The binder covered a largely helical surface of a DUF2063 domain-containing protein, where acidic side chains lay among hydrophobic patches and adjoining loops. It was a 67-residue minibinder of two helices joined by a short loop. All structures and binding outcomes described here were computed, and none was measured.

Target sequence: MMNTEMLQQLIQKSVAQEQETGQLHQLLQQRLETVERIVQLPEVEALECLYEFVMRYIQQVPQMLEDLHQGAIEAGLLNYVSPILEVVEGFFMAPPEELNEESGLAALMDEAFLAHRLFEEVNDTYIMRVGQPMIPFDMTMSNVIIHSLIGEPFANELEQVVMLAAKGIFGEEKAYEENDKFLAFMDKKENDNLIQIAQRWPCMSTQMGLVGHLQFA

Starting binder sequence: SAEEERQRELREALSQRQSLQELREQYQIKVDIAANDELRQRFRNRRDDVQEEIDDVEAEIAEIRRR

Predicted complex (target, then binder):
């Protein structure tokens, strides 16, 4: 199991680098107009708002790794989720050659996008069977925003990596319908779990005041 | 009791339907903004898979209510 403390130290180091280089701030400044087509940014300090959003997006990854690991253990899904966790940890610790040309927070943003997208894939298949997310976050708009910040064609290349890495769990009857541990989890959950009225799970972009609107070409 | 169990099943099915409706909406957003045709078609397929599950849950709800 990967030590998320090392990931947190990497994040802290990259924050320190950003304070000296401003590399992510420069990237975000170049992309403000593109992002404004997707979400309404504040009229004052739009760049700093977007920067804080990206920072929080990156900073959530260690906790989401821990949450996914524990949720997978509880639900009997660890054999199917563990490879996804290893891919995420591997990208942060030994990023592929395509990510080596960036450094600091900009590189971490791309790696965090991979992480969030993989977490979203697990959540989506889990919601289809369990009726609630394993990680209690709606990642849709945050992933849309970061996708647009990364831009094409690279964002699409990262999506292909997500698709391959998630192959073992998405739509897979072995992970869910043919998994005795998961079936036992569902039986126990039905007996223990009374009414939970579905509530909209918190969305990081909304929590930071980024009001979503979709502007289609 | 049997009625308490029926009401529990109904509440769970309604909660599941709500979660699936939100997931379908999330995929619809991704379809609407997809950067290329391959991603768009992938998200459509997933949206349609979610809709099939919604249809199944709605049939379950209707059956529970008829009892």

In the starting model, the binder's first helix ran across target residues D124, I127, M128 and T140, and its second helix met E121, E159 and M163. Each step tested one substitution against the working design, meaning the best design up to that point.

In step 1, E53->Q was made in the second helix, and predicted binding went down. Binder E53 had only grazed target M128, and the variant could not be placed on the target with confidence. Glutamine removes the charge at little change in size, but so marginal a contact did not explain the loss.

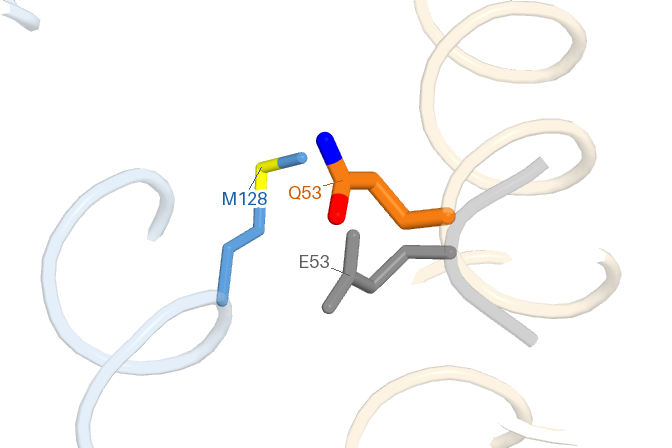
Binder substitution E53->Q beside target M128, with the old side chain in gray, the new one in orange and the target residue in blue. Throughout, dashed lines are the polar contacts of just the one model drawn; only those that persist from model to model count as bonds in the text.

The step 2 variant, L20->W in the first helix, was predicted to be affinity-lowering. Binder L20 had rested against target M128, whereas the tryptophan variant yielded no reliable bound arrangement. The indole ring may have been too bulky for a space that accommodated leucine.

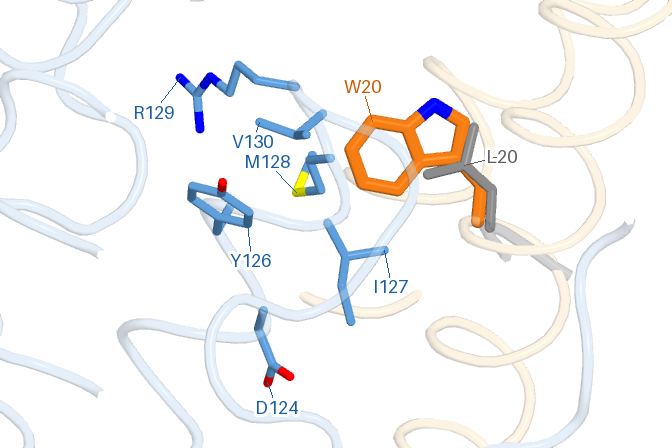
Binder L20->W, overlaid on the earlier design's pose, with target residues including D124, I127 and M128.

With D32->L, made near the end of the first helix in step 3, the binder was expected to bind about equally well. Leucine lay against target F216, which aspartate had only brushed, and binder K30 gained a salt bridge to target D124. Binder E12 moved away from the like-charged target E190, while binder S19 and A35 lost their packing against target G131 and E152, respectively. These changes may have offset one another, and D32 was retained.

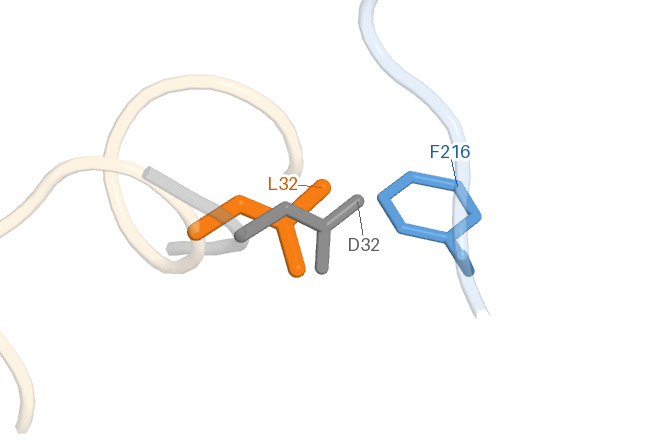
Binder D32->L beside target F216.

Set against the working design, the I29->M variant of step 4 was a weaker binder in the prediction. Binder I29, in the first helix, had made a hydrophobic contact with target L214; with methionine, the binder's placement became uncertain. A longer, more flexible side chain may have fitted less well than compact, branched isoleucine.

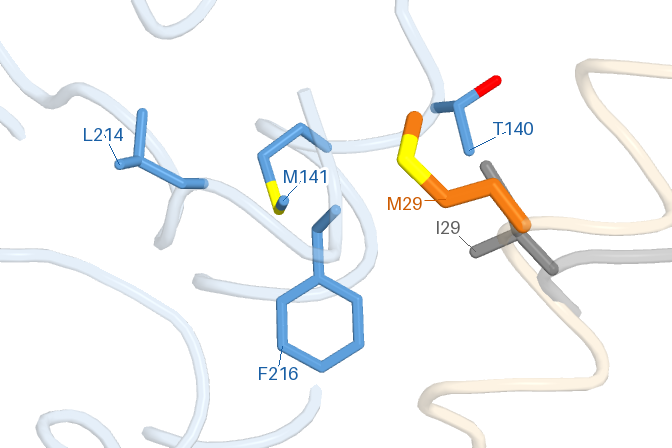
Binder I29->M among target T140, M141, L214 and F216.

In step 5, S15->P left predicted binding essentially where it was. Binder S15, in the first helix, had hydrogen-bonded to the backbone of target Q196, and proline packed against that residue instead. The hydrogen bond therefore appeared dispensable, and proline was tolerated despite its tendency to disturb helices. The substitution was not carried forward.

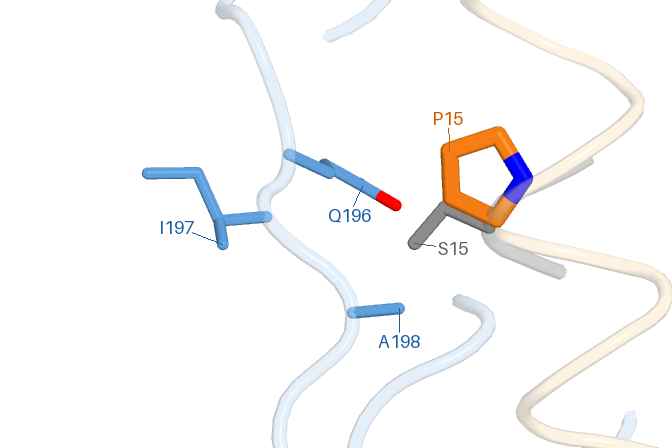
Binder S15->P near target Q196, I197 and A198.

When the binder took on L23->M in step 6, the computed result was a loss of binding. Binder L23 had sat against target D124 and I127 from the first helix, and no dependable complex emerged for the variant. Because methionine is also nonpolar, the result suggested that leucine's shape mattered along with its hydrophobicity.

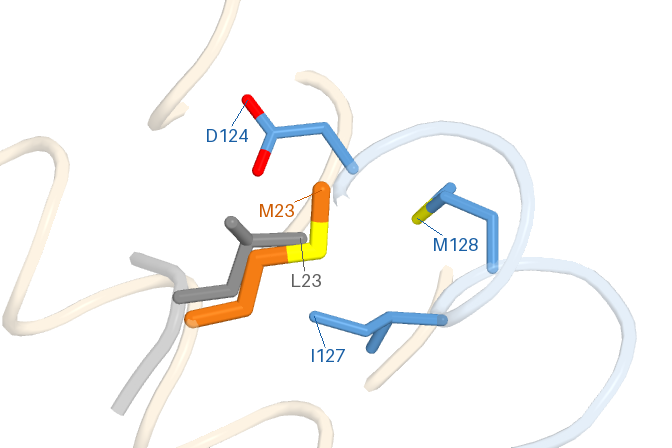
Binder L23->M with target D124, I127 and M128.

With E53->K in step 7, predicted binding went up. Lysine lay against target M128, which glutamate had scarcely reached, although binder S15 lost its hydrogen bond to the backbone of target Q196. Removing the negative charge was unlikely to be the whole reason, since glutamine had fared worse. Lysine's long aliphatic stem may have suited the methionine, and its positive charge the acidic surroundings. K53 entered the working design.

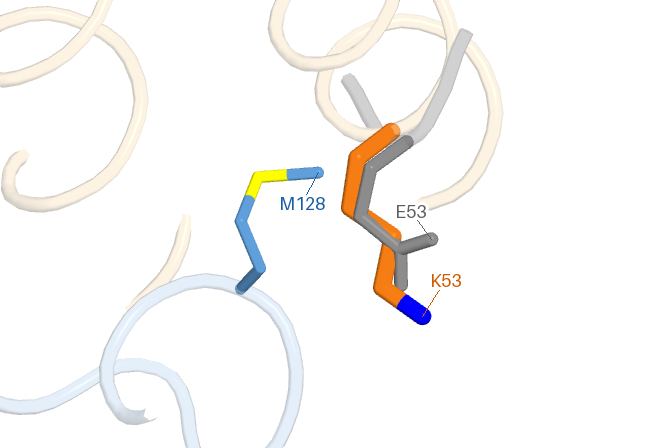
Binder E53->K beside target M128.

The step 8 variant, Q26->L in the first helix, was modelled as strongly affinity-lowering. Binder Q26 had hydrogen-bonded to target D138 while resting against both D138 and T140, and the leucine variant had no trustworthy bound position. Leucine cannot donate a side-chain hydrogen bond, so it probably left the target carboxylate without a partner.

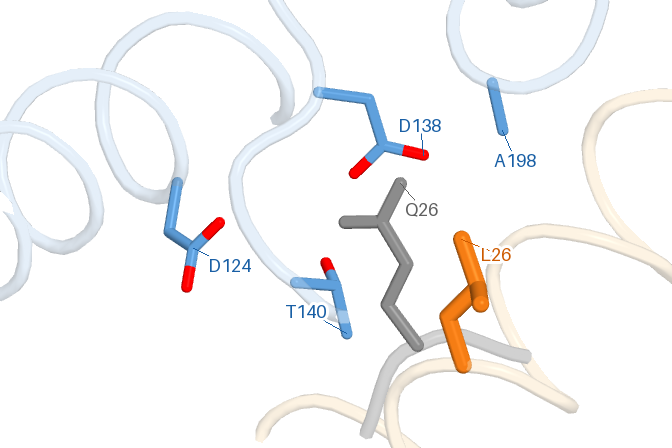
Binder Q26->L with target D124, D138, T140 and A198.

Once E12->L was made in step 9, the binder was expected to bind the target better. Binder E12, early in the first helix, had made only glancing contact with target E190, whereas leucine packed against both E190 and I195. The gain plausibly came from adding nonpolar contact and removing an acid from the vicinity of another acid. L12 was carried forward alongside K53.

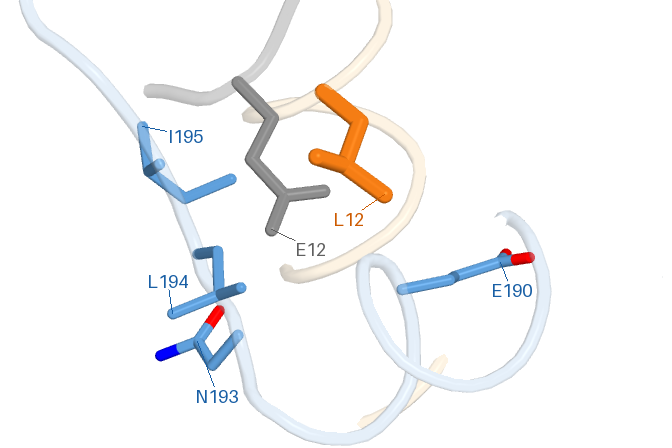
Binder E12->L near target E190, N193, L194 and I195.

Compared with this working design, the L23->Q variant of step 10 was predicted to be a far weaker binder. Leucine had by then covered target D124, I127 and M128; glutamine retained only D124, hydrogen-bonding to its backbone. Binder R11 also lost contact with target I195, and binder E22 its salt bridge to target R200, while binder S15 gained a hydrogen bond to the backbone of target A198. The new polar contacts apparently could not make up for these losses.

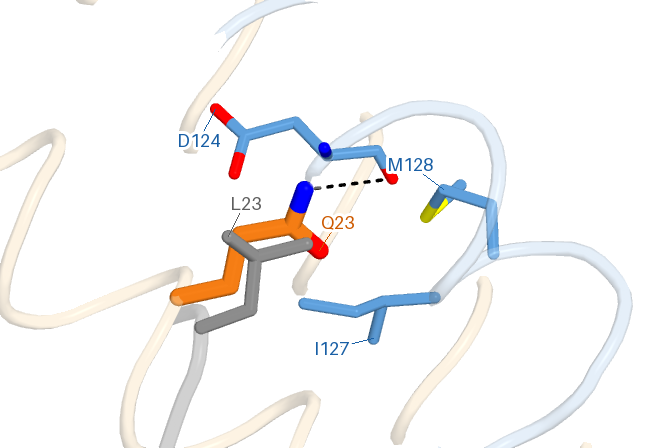
Binder L23->Q with target D124, I127 and M128.

In step 11, E38->I pushed computed binding downward. Binder E38, near the start of the second helix, had hydrogen-bonded to target Q160, but isoleucine found no lasting partner. The salt bridge from binder E22 to target R200 also disappeared. The nonpolar side chain seemed to give up a polar interaction without gaining any packing in return.

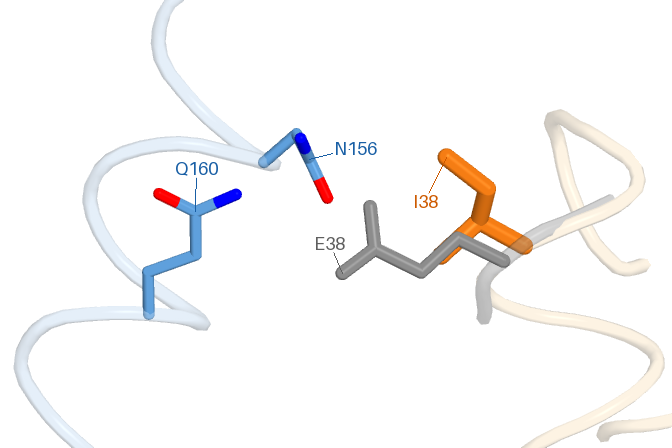
Binder E38->I near target N156 and Q160.

Giving the binder L23->N in step 12 resulted in a predicted loss of binding. Asparagine hydrogen-bonded to target D124 and still touched I127, but it lacked leucine's packing against D124 and M128. Taken with methionine and glutamine, this suggested that the site preferred a branched, nonpolar side chain, even when a hydrogen bond was on offer.

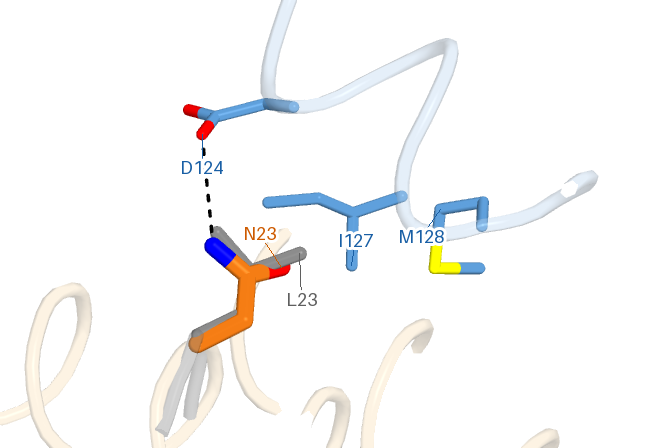
Binder L23->N with target D124, I127 and M128.

In step 13, A34->Y was made in the binder's loop, and predicted binding went up sharply. Alanine had held no persistent contact, whereas tyrosine lay against target V144 and H147. Nearby, binder I33 gained packing against target I38, and binder N36 against target N156. Binder L12, S19 and A35 lost packing against target E190, G131 and E152, respectively. The ring probably anchored the loop on a patch that alanine was too small to reach. Y34 joined L12 and K53 in the working design.

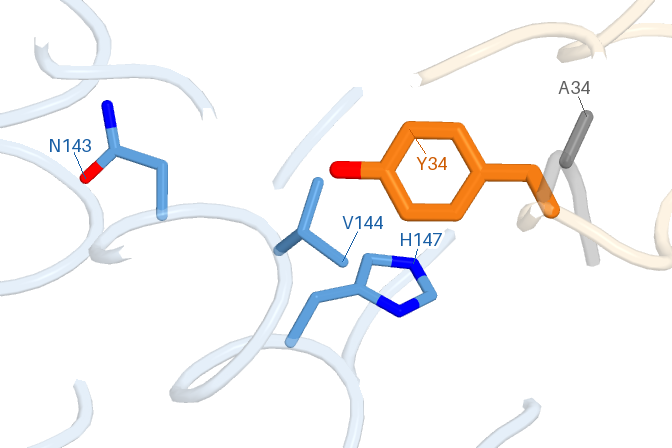
Binder A34->Y with target N143, V144 and H147.

The step 14 variant, N36->D in the same loop, was computed to be affinity-preserving. Asparagine had rested on target N156, while aspartate only skimmed N156 and E152. Neither the looser contact nor the added charge appeared to matter much, and N36 was kept.

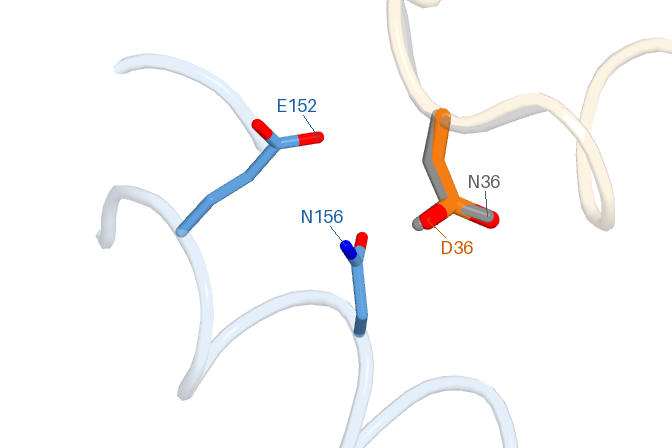
Binder N36->D near target E152 and N156.

With Q26->R in step 15, the binder was expected to bind about as well as before. Arginine replaced the hydrogen bond to target D138 with a salt bridge and packed against D138 and T140, and binder L12 regained contact with target E190. Read beside the leucine result, this implied that a polar partner for D138 mattered, while a full positive charge added little. Q26 remained in place.

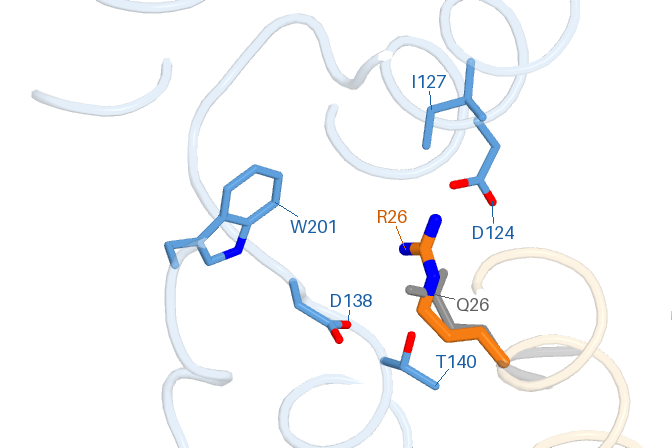
Binder Q26->R among target D124, I127, D138, T140 and W201.

Set against the working design, the Y34->H variant of step 16 was a roughly equivalent binder in the model. Histidine kept the contact with target H147 but gave up that with V144. A ring against H147 thus seemed to be the feature that both residues offered over alanine. Tyrosine was retained.

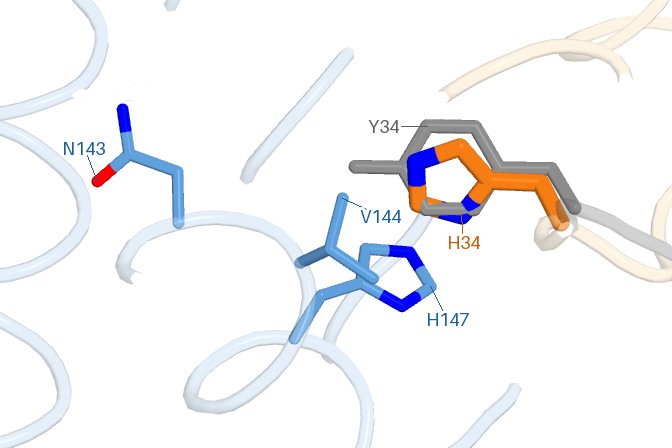
Binder Y34->H with target N143, V144 and H147.

In step 17, I29->T moved predicted binding in neither direction. Binder I29 now lay against target T140, as did threonine, and in the variant binder K53 regained packing against target M128. Threonine shares the beta-branching of isoleucine that methionine lacks, so shape may have counted more than polarity, although methionine was tested in an earlier design. I29 was kept.

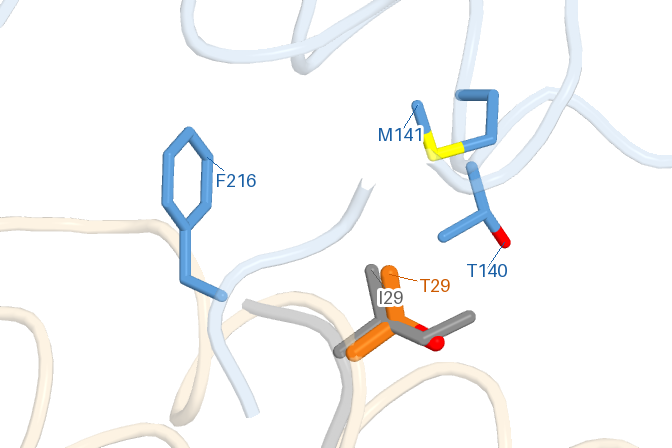
Binder I29->T near target T140, M141 and F216.

The best design overall was that of step 13, carrying E12->L, A34->Y and E53->K. It was predicted to bind far better than the starting design, and its interface was modelled with confidence.

Final binder sequence: SAEEERQRELRLALSQRQSLQELREQYQIKVDIYANDELRQRFRNRRDDVQEKIDDVEAEIAEIRRR

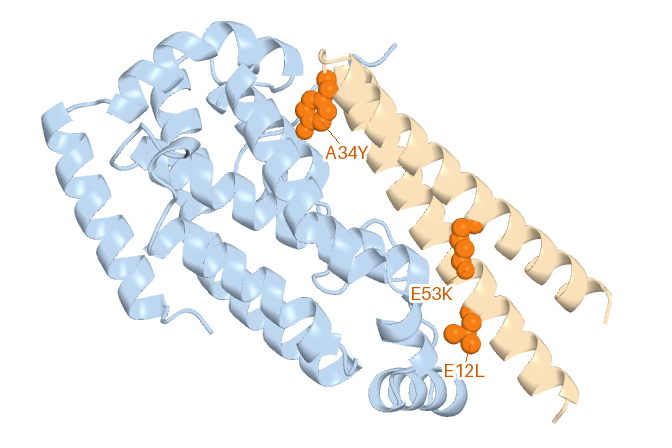
The whole final complex, with the target in pale blue, the binder in pale orange and the side chains that differ from the start as orange spheres.

Taken together, the predictions favored a binder with well-fitted nonpolar side chains over the target helix bearing D124, I127 and M128. Leucine was preferred at binder position 23 over methionine, glutamine and asparagine, and at position 20 over tryptophan. They also favored a hydrogen-bond donor, glutamine or arginine, at binder position 26 facing target D138, and a compact branched residue, isoleucine or threonine, at position 29. In the binder's loop, an aromatic ring at position 34 against target H147 gave the largest predicted gain, with histidine serving about as well as tyrosine. Leucine at position 12 and lysine at 53 each helped when introduced, although neither held a steady contact in the final model.

The final interface also included a hydrogen bond from binder Y27 to target D124, salt bridges from binder K30 and R46 to target E120 and E121, respectively, and packing by binder I33, L39, F43 and V50, none of which was varied. Binder positions 15, 32 and 36 tolerated the substitutions tried. The predictions argued against longer or bulkier side chains at binder positions 20, 23 and 29, against polar replacements for L23, and against hydrophobic replacements for Q26 or E38.